# Fitting an antibody to the charged and greasy surface of a Tdi1 domain

How can one binder satisfy a surface where acidic and basic side chains lie among hydrophobic ones? It must cover the greasy parts without stranding a charge or a backbone polar group. That is the problem posed by this T6SS immunity protein from Pseudomonadota, a Tdi1 C-terminal domain-containing protein. Every structure and binding effect described here is computed, and however believable, none has been measured.

Target sequence: MTTLTWSDIFIDASLLDTSGLLANWPKTMTGKMRALGCSAFGDLYFERQNGHIERLDLLEGGTHIIASDIEEFQIMMNSPEWQETNLLTEGMCLLKEKGVERGANQFYGFAPHPAFVGRIDWANAIALDANVWHSICAQILDGNE

Starting antibody Fv: VH: DVQLQESGPSLVKPSQTLSLTCSVTGDFIVPPRLSWIRKFPGNRLEYMGYVGVLGSTHYNPSLKSRISITRDTSKNQYYLDLNSVTTEDTATYYCANRGLDYWGQGTLVTVSA VL: DIVLTQSPATLSVTPGNSVSLSCRASQSIGDTIHWYQQKSHESPRLLIKYADELMSGIPSRFSGSGSGTDFTLSINSVETEDFGMYFCQQEFGNTVTFGGGTKLEIK

Predicted complex (target, then binder):
């Protein structure tokens, strides 16, 4: 049984160049926000001025309101069901078992991007530079609302 | 620019399946995330659900047992199937992108014996 | 689920006067309210998103305000082309809901 730690599935914003990541998304990522961190797949979680927690979706595009405040978000992050839905923990276990590793400034991405295939194909998962993965996703999705 | 156009029958009998097509034209890298919305007599709008670029679906819980939204990416078409209709399903049906800023013209579907 | 309550249901106004349309959410939704206009036999038209962000091409006489649970769409100096239905809309997670609408009609 593969065991995941928090650092396997969520990367704190202090460990990322979030300004650089956000720069890829001029149409989607507007307004003031504070980055909280990313999933291992690069989805960016952030707080709006009104306290809402939102997620930038690198596979589907756009943002989603996840929680009404940071306290609710922290509670949700401890739920295994939420972690699977939002952080793809079952896929993470598969990648760990197959020895597909990522470095500190990398995300797991897919080649080709799932939007061209119409599904996530875990055989196509690879580690990519964080900004490269965001750039690829944004070129496809930033403006396809 | 992206244009959306609904098509399908304007009259459906109770207990049958209502089936509509949304055709997408224009300039895009991948087809948009696509929503279905309906407007009842009396001007009430109801969001029915959407299909994402990966084919995942999200349905209004009130319709979950009866609704299916599918797509054919080779034809740039999206489909709405609503099973077991009643006269209460009489409405104007729209397709729109997920952001709800581009809408089709709408098509009136009447459910009547 | 979040319920949006719009009031009044019908608002009669003489062209040239100003009006305000109300939308109230059953729980706090921050600023994630969007406003649509729908004229007879037309599709809805997005006017304002995120409570106060006017869409490109929408006349400046339209404006929005509010946060939390109480939101307002204002039309300064109503013109004859403004008559029709107005809807508010929110999304939280993947759940989208619309208000019941306000009919703006000539007095």
């Amino acid at each position: 049984m593969t065991t995941l730690t928090w650092s396997d599935i969520f990367i704190d914003a202090s460990l990322l160049d979030t300004s650089g990541l956000l720069a890829n998304w001029p149409k989607t990522m507007t307004g003031k926000m504070r980055a909280l961190g990313c999933s291992a797949f690069g989805d960016l979680y952030f707080e709006r001025q009104n306290g809402h927690i939102e997620r930038l979706d690198l596979l589907e595009g756009g943002t989603h309101i996840i929680a009404s405040d940071i306290e609710e978000f922290q509670i949700m992050m401890n739920s295994p069901e939420w972690q699977e839905t939002n952080l793809l923990t079952e896929g993470m276990c598969l990648l760990k078992e197959k020895g597909v590793e990522r470095g500190a400034n990398q995300f797991y991405g897919f080649a080709p991007h799932p939007a061209f295939v119409g599904r996530i194909d875990w055989a196509n998962a690879i580690a990519l530079d964080a900004n490269v993965w965001h750039s690829i996703c944004a070129q496809i999705l930033d403006g396809n609302e | 620019d992206v244009q959306l156009q609904e098509s399908g029958p304007s009259l459906v009998k109770p207990s049958q399946t209502l089936s509509l097509t949304c055709s997408v034209t224009g300039d895009f890298i991948v087809p948009p995330r696509l929503s279905w919305i309906r407007k009842f007599p009396g001007n009430r709008l109801e969001y029915m659900g959407y299909v994402g670029v990966l084919g995942s679906t999200h349905y209004n819980p009130s319709l979950k047992s009866r609704i299916s939204i599918t797509r054919d990416t080779s034809k740039n078409q999206y489909y709405l199937d609503l099973n077991s209709v009643t006269t209460e399903d009489t409405a104007t049906y729209y397709c729109a992108n997920r952001g709800l800023d581009y809408w089709g013209q709408g098509t009136l579907v009447t459910v009547s014996a | 689920d979040i319920v949006l309550t719009q009031s009044p249901a019908t608002l009669s106004v003489t062209p040239g006067n100003s009006v305000s349309l109300s939308c109230r959410a059953s729980q706090s939704i921050g600023d994630t309210i969007h406003w649509y206009q729908q004229k007879s036999h037309e599709s809805p038209r997005l006017l304002i998103k995120y409570a106060d962000e006017l869409m490109s091409g929408i006349p400046s006489r339209f404006s929005g305000s509010g946060s939390g649970t109480d939101f307002t769409l204002s039309i300064n100096s109503v013109e004859t082309e403004d008559f029709g239905m107005y809807f508010c809309q929110q999304e939280f997670g993947n759940t989208v809901t619309f208000g019941g609408g306000t009919k703006l009609e000539i007095k």

HC and LC mark the binder's heavy and light chains, each numbered sequentially, and residues without a prefix belong to the target. At the start, HC loops cover P114, A115, F116 and I140 and engage E60 and the terminal E145, while the LC lies against H52 and I65. Each variant is compared with the template, the best design so far.

## HC G52→D / LC G93→Y

What happens when glycines in CDR-H2 and CDR-L3 acquire side chains? The variant comes out far behind in the prediction, and the template stays.

HC G52 originally grazes E60, and LC G93 grazes H64 and I65. The variant cannot be placed reliably, so its contacts are unknown. Aspartate might repel E60, or tyrosine might fit poorly beside I65, but the swaps cannot be judged separately.

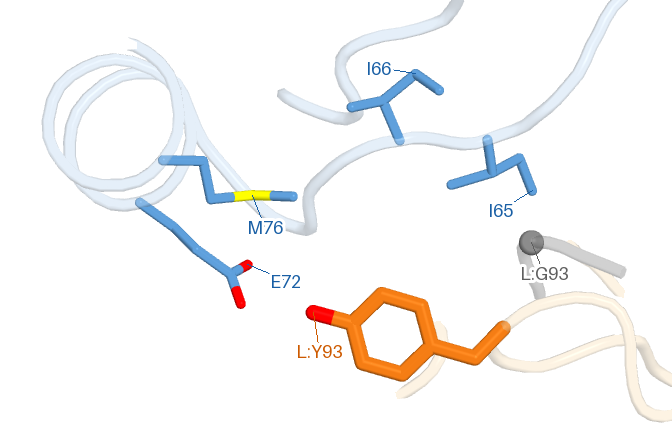
LC G93→Y laid onto the earlier pose near I65, I66, E72 and M76, with the old side chain gray, the new one orange and target residues blue. These views use one predicted model apiece and draw its polar contacts as dashes; only those that persist from model to model count as bonds in the text.

## HC L54→P

How does proline fare in CDR-H2? It falls far behind in the prediction and is dropped.

HC L54 nestles against L59, E60 and P114, and its backbone hydrogen-bonds to E60. With proline, no dependable pose emerges. Proline lacks an amide hydrogen, restricts the backbone and reaches less far than leucine, so it probably compromises both roles.

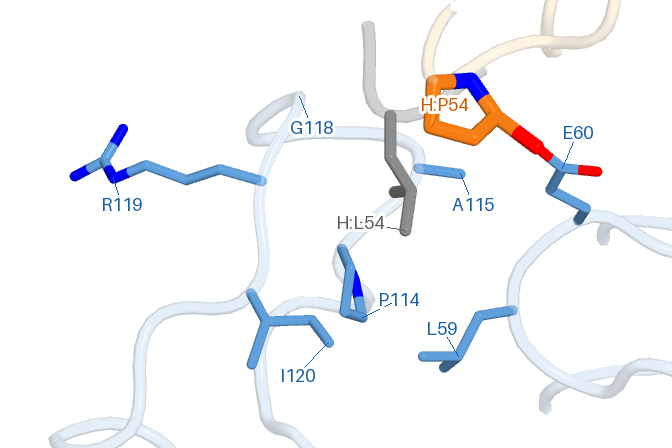
HC L54→P among L59, E60, P114, R119 and I120.

## HC G99→S

What does serine do in CDR-H3? The prediction is about level, so glycine remains.

HC G99 only brushes E145, whereas serine rests against it and forms a backbone-to-backbone hydrogen bond. That bond needs no serine hydroxyl, and the added contact brings no evident gain.

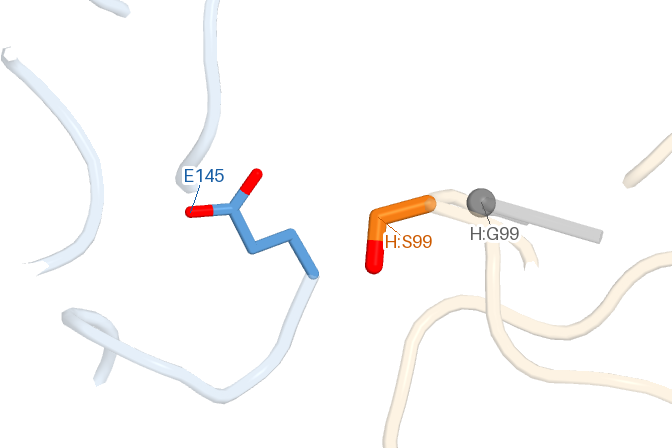
HC G99→S beside E145.

## HC V30→L / LC D31→F

What follows from larger hydrophobic residues in both CDR1 loops? This pair comes out behind in the prediction, and neither swap is kept.

HC V30 touches F116 and I140, with a backbone hydrogen bond to N144. Leucine touches A115 and F116 instead. LC D31 hydrogen-bonds to N50, while phenylalanine leans on T30. The pose shifts, adding HC contacts with E60 and R119 but separating LC F92 from S68. The gains apparently fail to repay the losses, though either swap could be responsible.

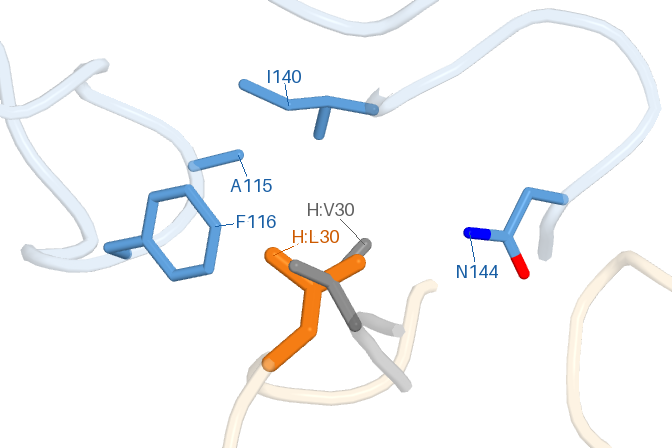
HC V30→L with A115, F116, I140 and N144.

## HC R33→K

Does it matter which positive residue occupies this CDR-H1 position? Lysine comes out ahead in the prediction and enters the template.

HC R33 lies against E60, hydrogen-bonds to the G61 backbone and forms a salt bridge with E145. Lysine retains all this and also bonds to the E60 backbone. Its compact ammonium group may fit among these oxygens better than arginine's broad, flat guanidinium.

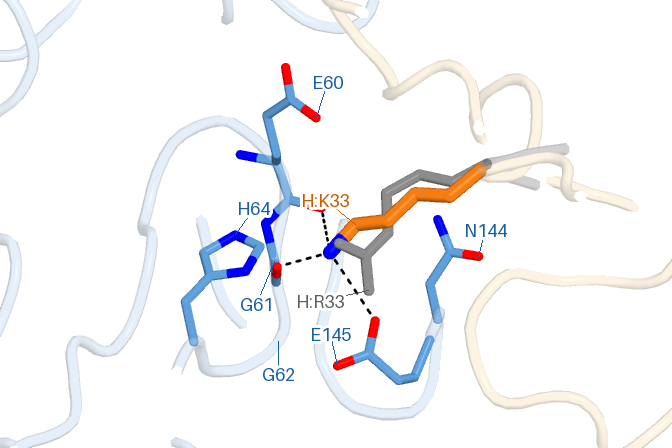
HC R33→K near E60, G61 and E145.

## LC N94→Y

What comes of exchanging an amide for an aromatic ring in CDR-L3? The variant moves ahead in the prediction and becomes the template.

LC N94 has no lasting target contact. Tyrosine reaches H64 and hydrogen-bonds to R55, plausibly because it combines a broad ring with a polar tip. Next door, LC G93 gains a backbone hydrogen bond with the I65 backbone, although HC I29 loses touch with I140.

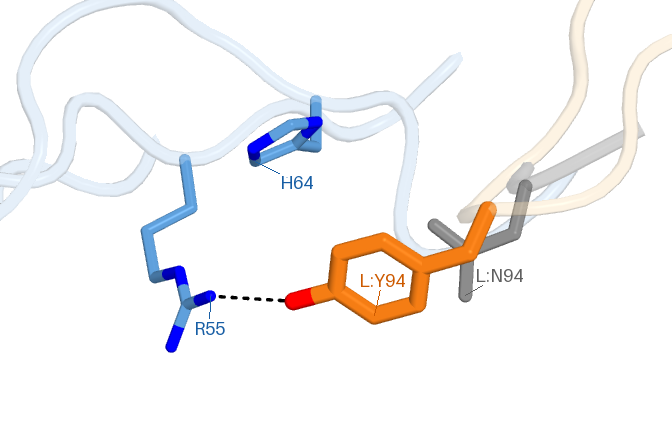
LC N94→Y with R55 and H64.

## LC G93→T / LC Y94→P

How do threonine and proline perform side by side in this loop? They land far behind in the prediction, leaving the template unchanged.

The backbone bond from LC 93 to I65 disappears, as do the tyrosine's contacts with R55 and H64. Both new residues merely skim I65, and LC F92 loses it too, despite some added HC packing. A branched residue beside a rigid proline may keep the loop from aligning with the target strand.

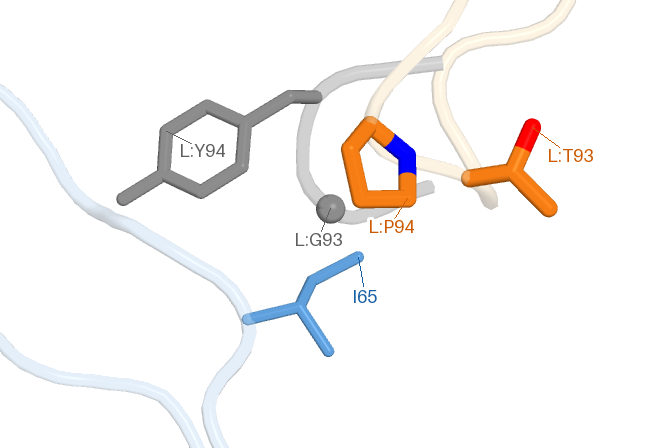
LC G93→T / LC Y94→P near I65, with the old binder laid onto the new pose.

## HC I29→L / HC V53→L / HC S56→T / LC G93→K

What is the net effect of three conservative HC swaps and a new LC charge? Together they come out ahead in the prediction, and all four are carried forward.

LC K93 keeps the backbone bond to I65, lies along I66 and forms a salt bridge with E72. Nearby, LC E91 gains a hydrogen bond to H64, and HC K33 now rests against E145.

The HC swaps look less productive. HC L29 trades firm contact with F116 for light touches on F116, Q139 and I140. HC L53 holds E60 but loses A115, and HC T56 gives up serine's hydrogen bond to E60. Lysine is the likeliest contributor, although no variant isolates it.

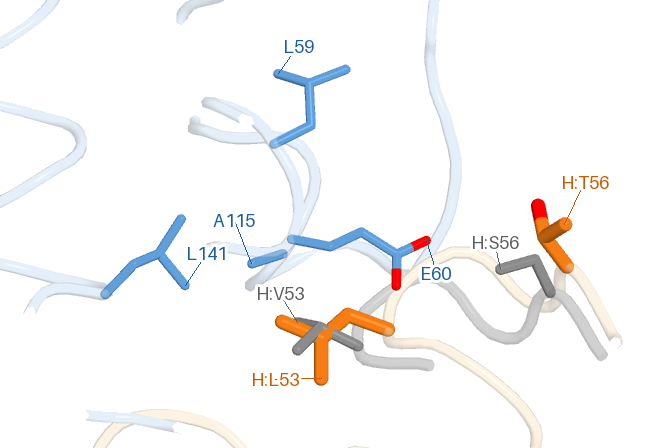
HC V53→L / HC S56→T near L59, E60, A115 and L141.

## LC I29→L / LC T32→K

How does CDR-L1 respond to a leucine and a lysine? The prediction puts this variant ahead, making it the template.

LC 29 stays peripheral, grazing N50 but no longer H52. LC K32 preserves threonine's contact with I65 and adds a salt bridge to E54, while HC K33 regains its bridge to E145. The new lysine also approaches the positive R48. Pairing with E54 may outweigh that repulsion, but the credit belongs to the swaps jointly.

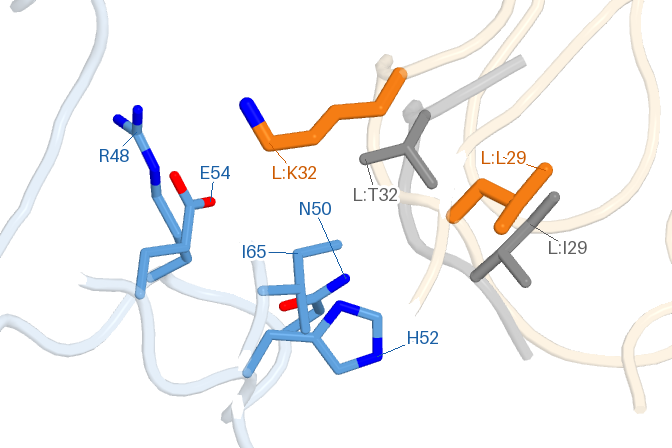
LC I29→L / LC T32→K with R48, N50, H52, E54 and I65.

## HC L29→W

What does tryptophan change in CDR-H1? It finishes roughly even in the prediction, and leucine stays.

In the current template, HC L29 sits against F116 and I140. Tryptophan meets the same residues, suggesting that this hydrophobic patch tolerates extra bulk without rewarding it.

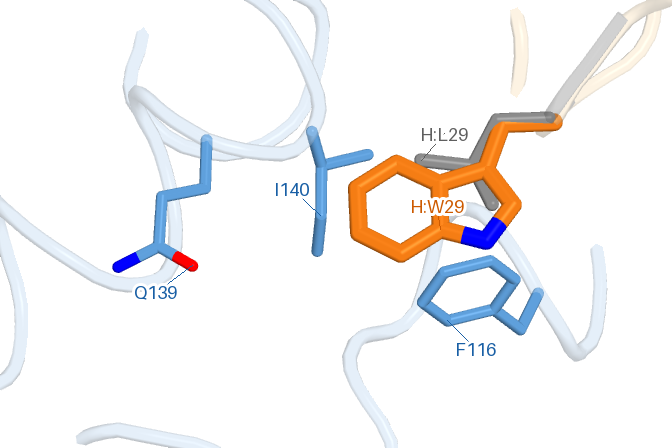
HC L29→W beside F116, Q139 and I140.

## LC F92→Y

Does a hydroxyl on this CDR-L3 ring matter? The prediction hardly moves, so phenylalanine is retained.

LC F92 contacts H52, I65 and S68, while tyrosine keeps only I65. The contacts alone do not explain the tie, though covering I65 may be the ring's main job.

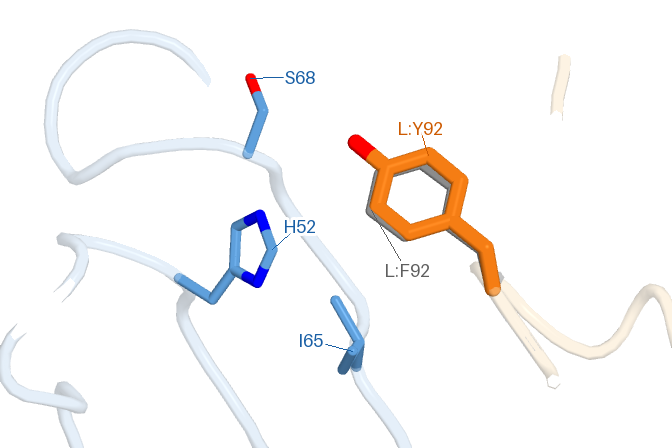
LC F92→Y with H52, I65 and S68.

## HC L53→H / HC G99→K / LC K32→H / LC F92→Q

What happens with polar substitutions across four loops? The variant trails far behind in the prediction and is set aside.

HC H53 preserves leucine's contacts with E60 and A115, and HC K99 adds packing against E145 to the backbone bond glycine now makes. LC H32 and LC Q92, however, make no lasting contacts, forfeiting the E54 salt bridge and their hold on I65. LC E91 also loses H64, and HC K33 loses packing against E60 and E145. The LC losses probably dominate, since histidine is short and mostly neutral and glutamine offers no aromatic face.

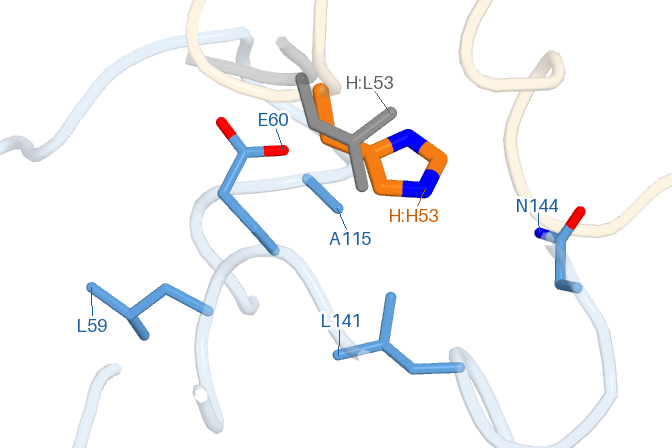
HC L53→H near L59, E60, A115 and L141.

## HC L29→I / HC L53→I / HC L54→W / HC G99→R

How does this reshaping of all three HC loops fare? It too comes out far behind in the prediction, and the template stands.

HC I29 keeps F116 but loses I140, while HC I53 matches leucine's contacts. HC W54 adds G118 to leucine's neighbors and still hydrogen-bonds to E60, though no longer through its backbone. HC R99 keeps the backbone bond and lies against E145, and HC R98 gains a bond to H64.

Meanwhile, HC K33 loses packing against E145, and framework HC R71 loses its bond to the G118 backbone. Tryptophan may crowd that loop, but the contacts do not single out a cause for so large a drop.

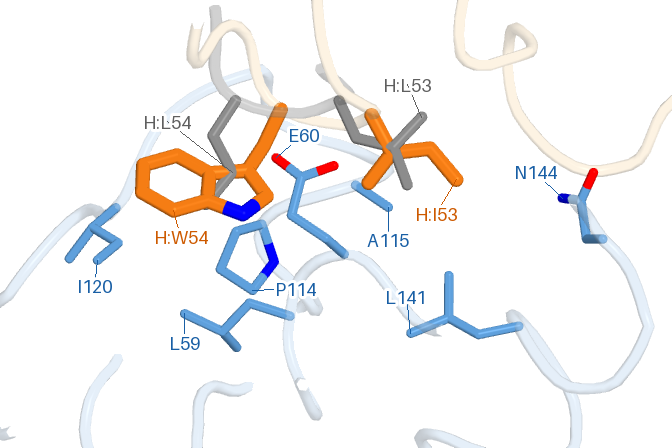
HC L53→I / HC L54→W near L59, E60, P114, A115 and I120.

## LC S28→T

What does an extra methyl group do in CDR-L1? The two designs are about tied in the prediction, and serine stays.

Both residues only skirt N50 and H52, so the methyl probably has little to engage.

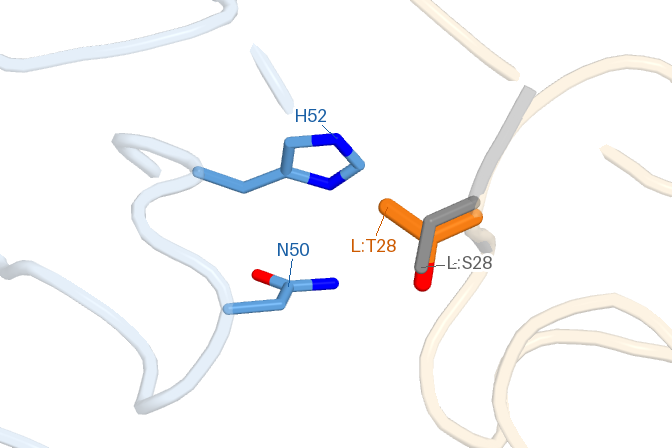
LC S28→T near N50 and H52.

## What this target asks of a binder

The best design carries HC I29→L / R33→K / V53→L / S56→T and LC I29→L / T32→K / G93→K / N94→Y. It comes out far ahead of the start in the prediction, with a confidently modelled interface.

Final sequences: VH: DVQLQESGPSLVKPSQTLSLTCSVTGDFLVPPKLSWIRKFPGNRLEYMGYVGLLGTTHYNPSLKSRISITRDTSKNQYYLDLNSVTTEDTATYYCANRGLDYWGQGTLVTVSA VL: DIVLTQSPATLSVTPGNSVSLSCRASQSLGDKIHWYQQKSHESPRLLIKYADELMSGIPSRFSGSGSGTDFTLSINSVETEDFGMYFCQQEFKYTVTFGGGTKLEIK

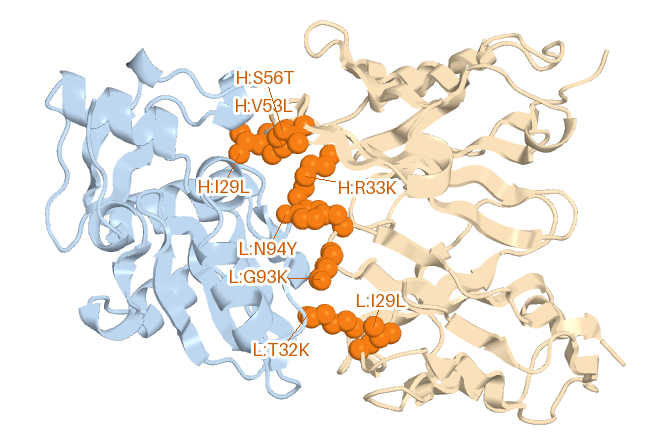
The final complex, with the target pale blue, the binder pale orange and the side chains that differ from the start as orange spheres.

The predictions favor lysines that reach the target's acids: HC K33 at E145 and the E60–G61 backbone, LC K32 at E54, and LC K93 at E72. Only HC K33 is tested alone, and charge is no general remedy, since both variants with a basic HC 99 fall far behind.

They also favor moderate hydrophobic side chains at HC 29 and 30 over F116 and I140, leucine at HC 54 beside L59 and P114, an aromatic at LC 92 over I65, and tyrosine at LC 94 against H64. Backbone hydrogen bonds tie these patches together, from HC 53 and 54 to E60, HC 98 and 99 to E145, and LC 93 to I65.

The changes to avoid, by these predictions, are proline at HC 54 and combinations that loosen the LC's hold on H64, I65 and E54. Extra bulk that meets the same neighbors offers no predicted advantage.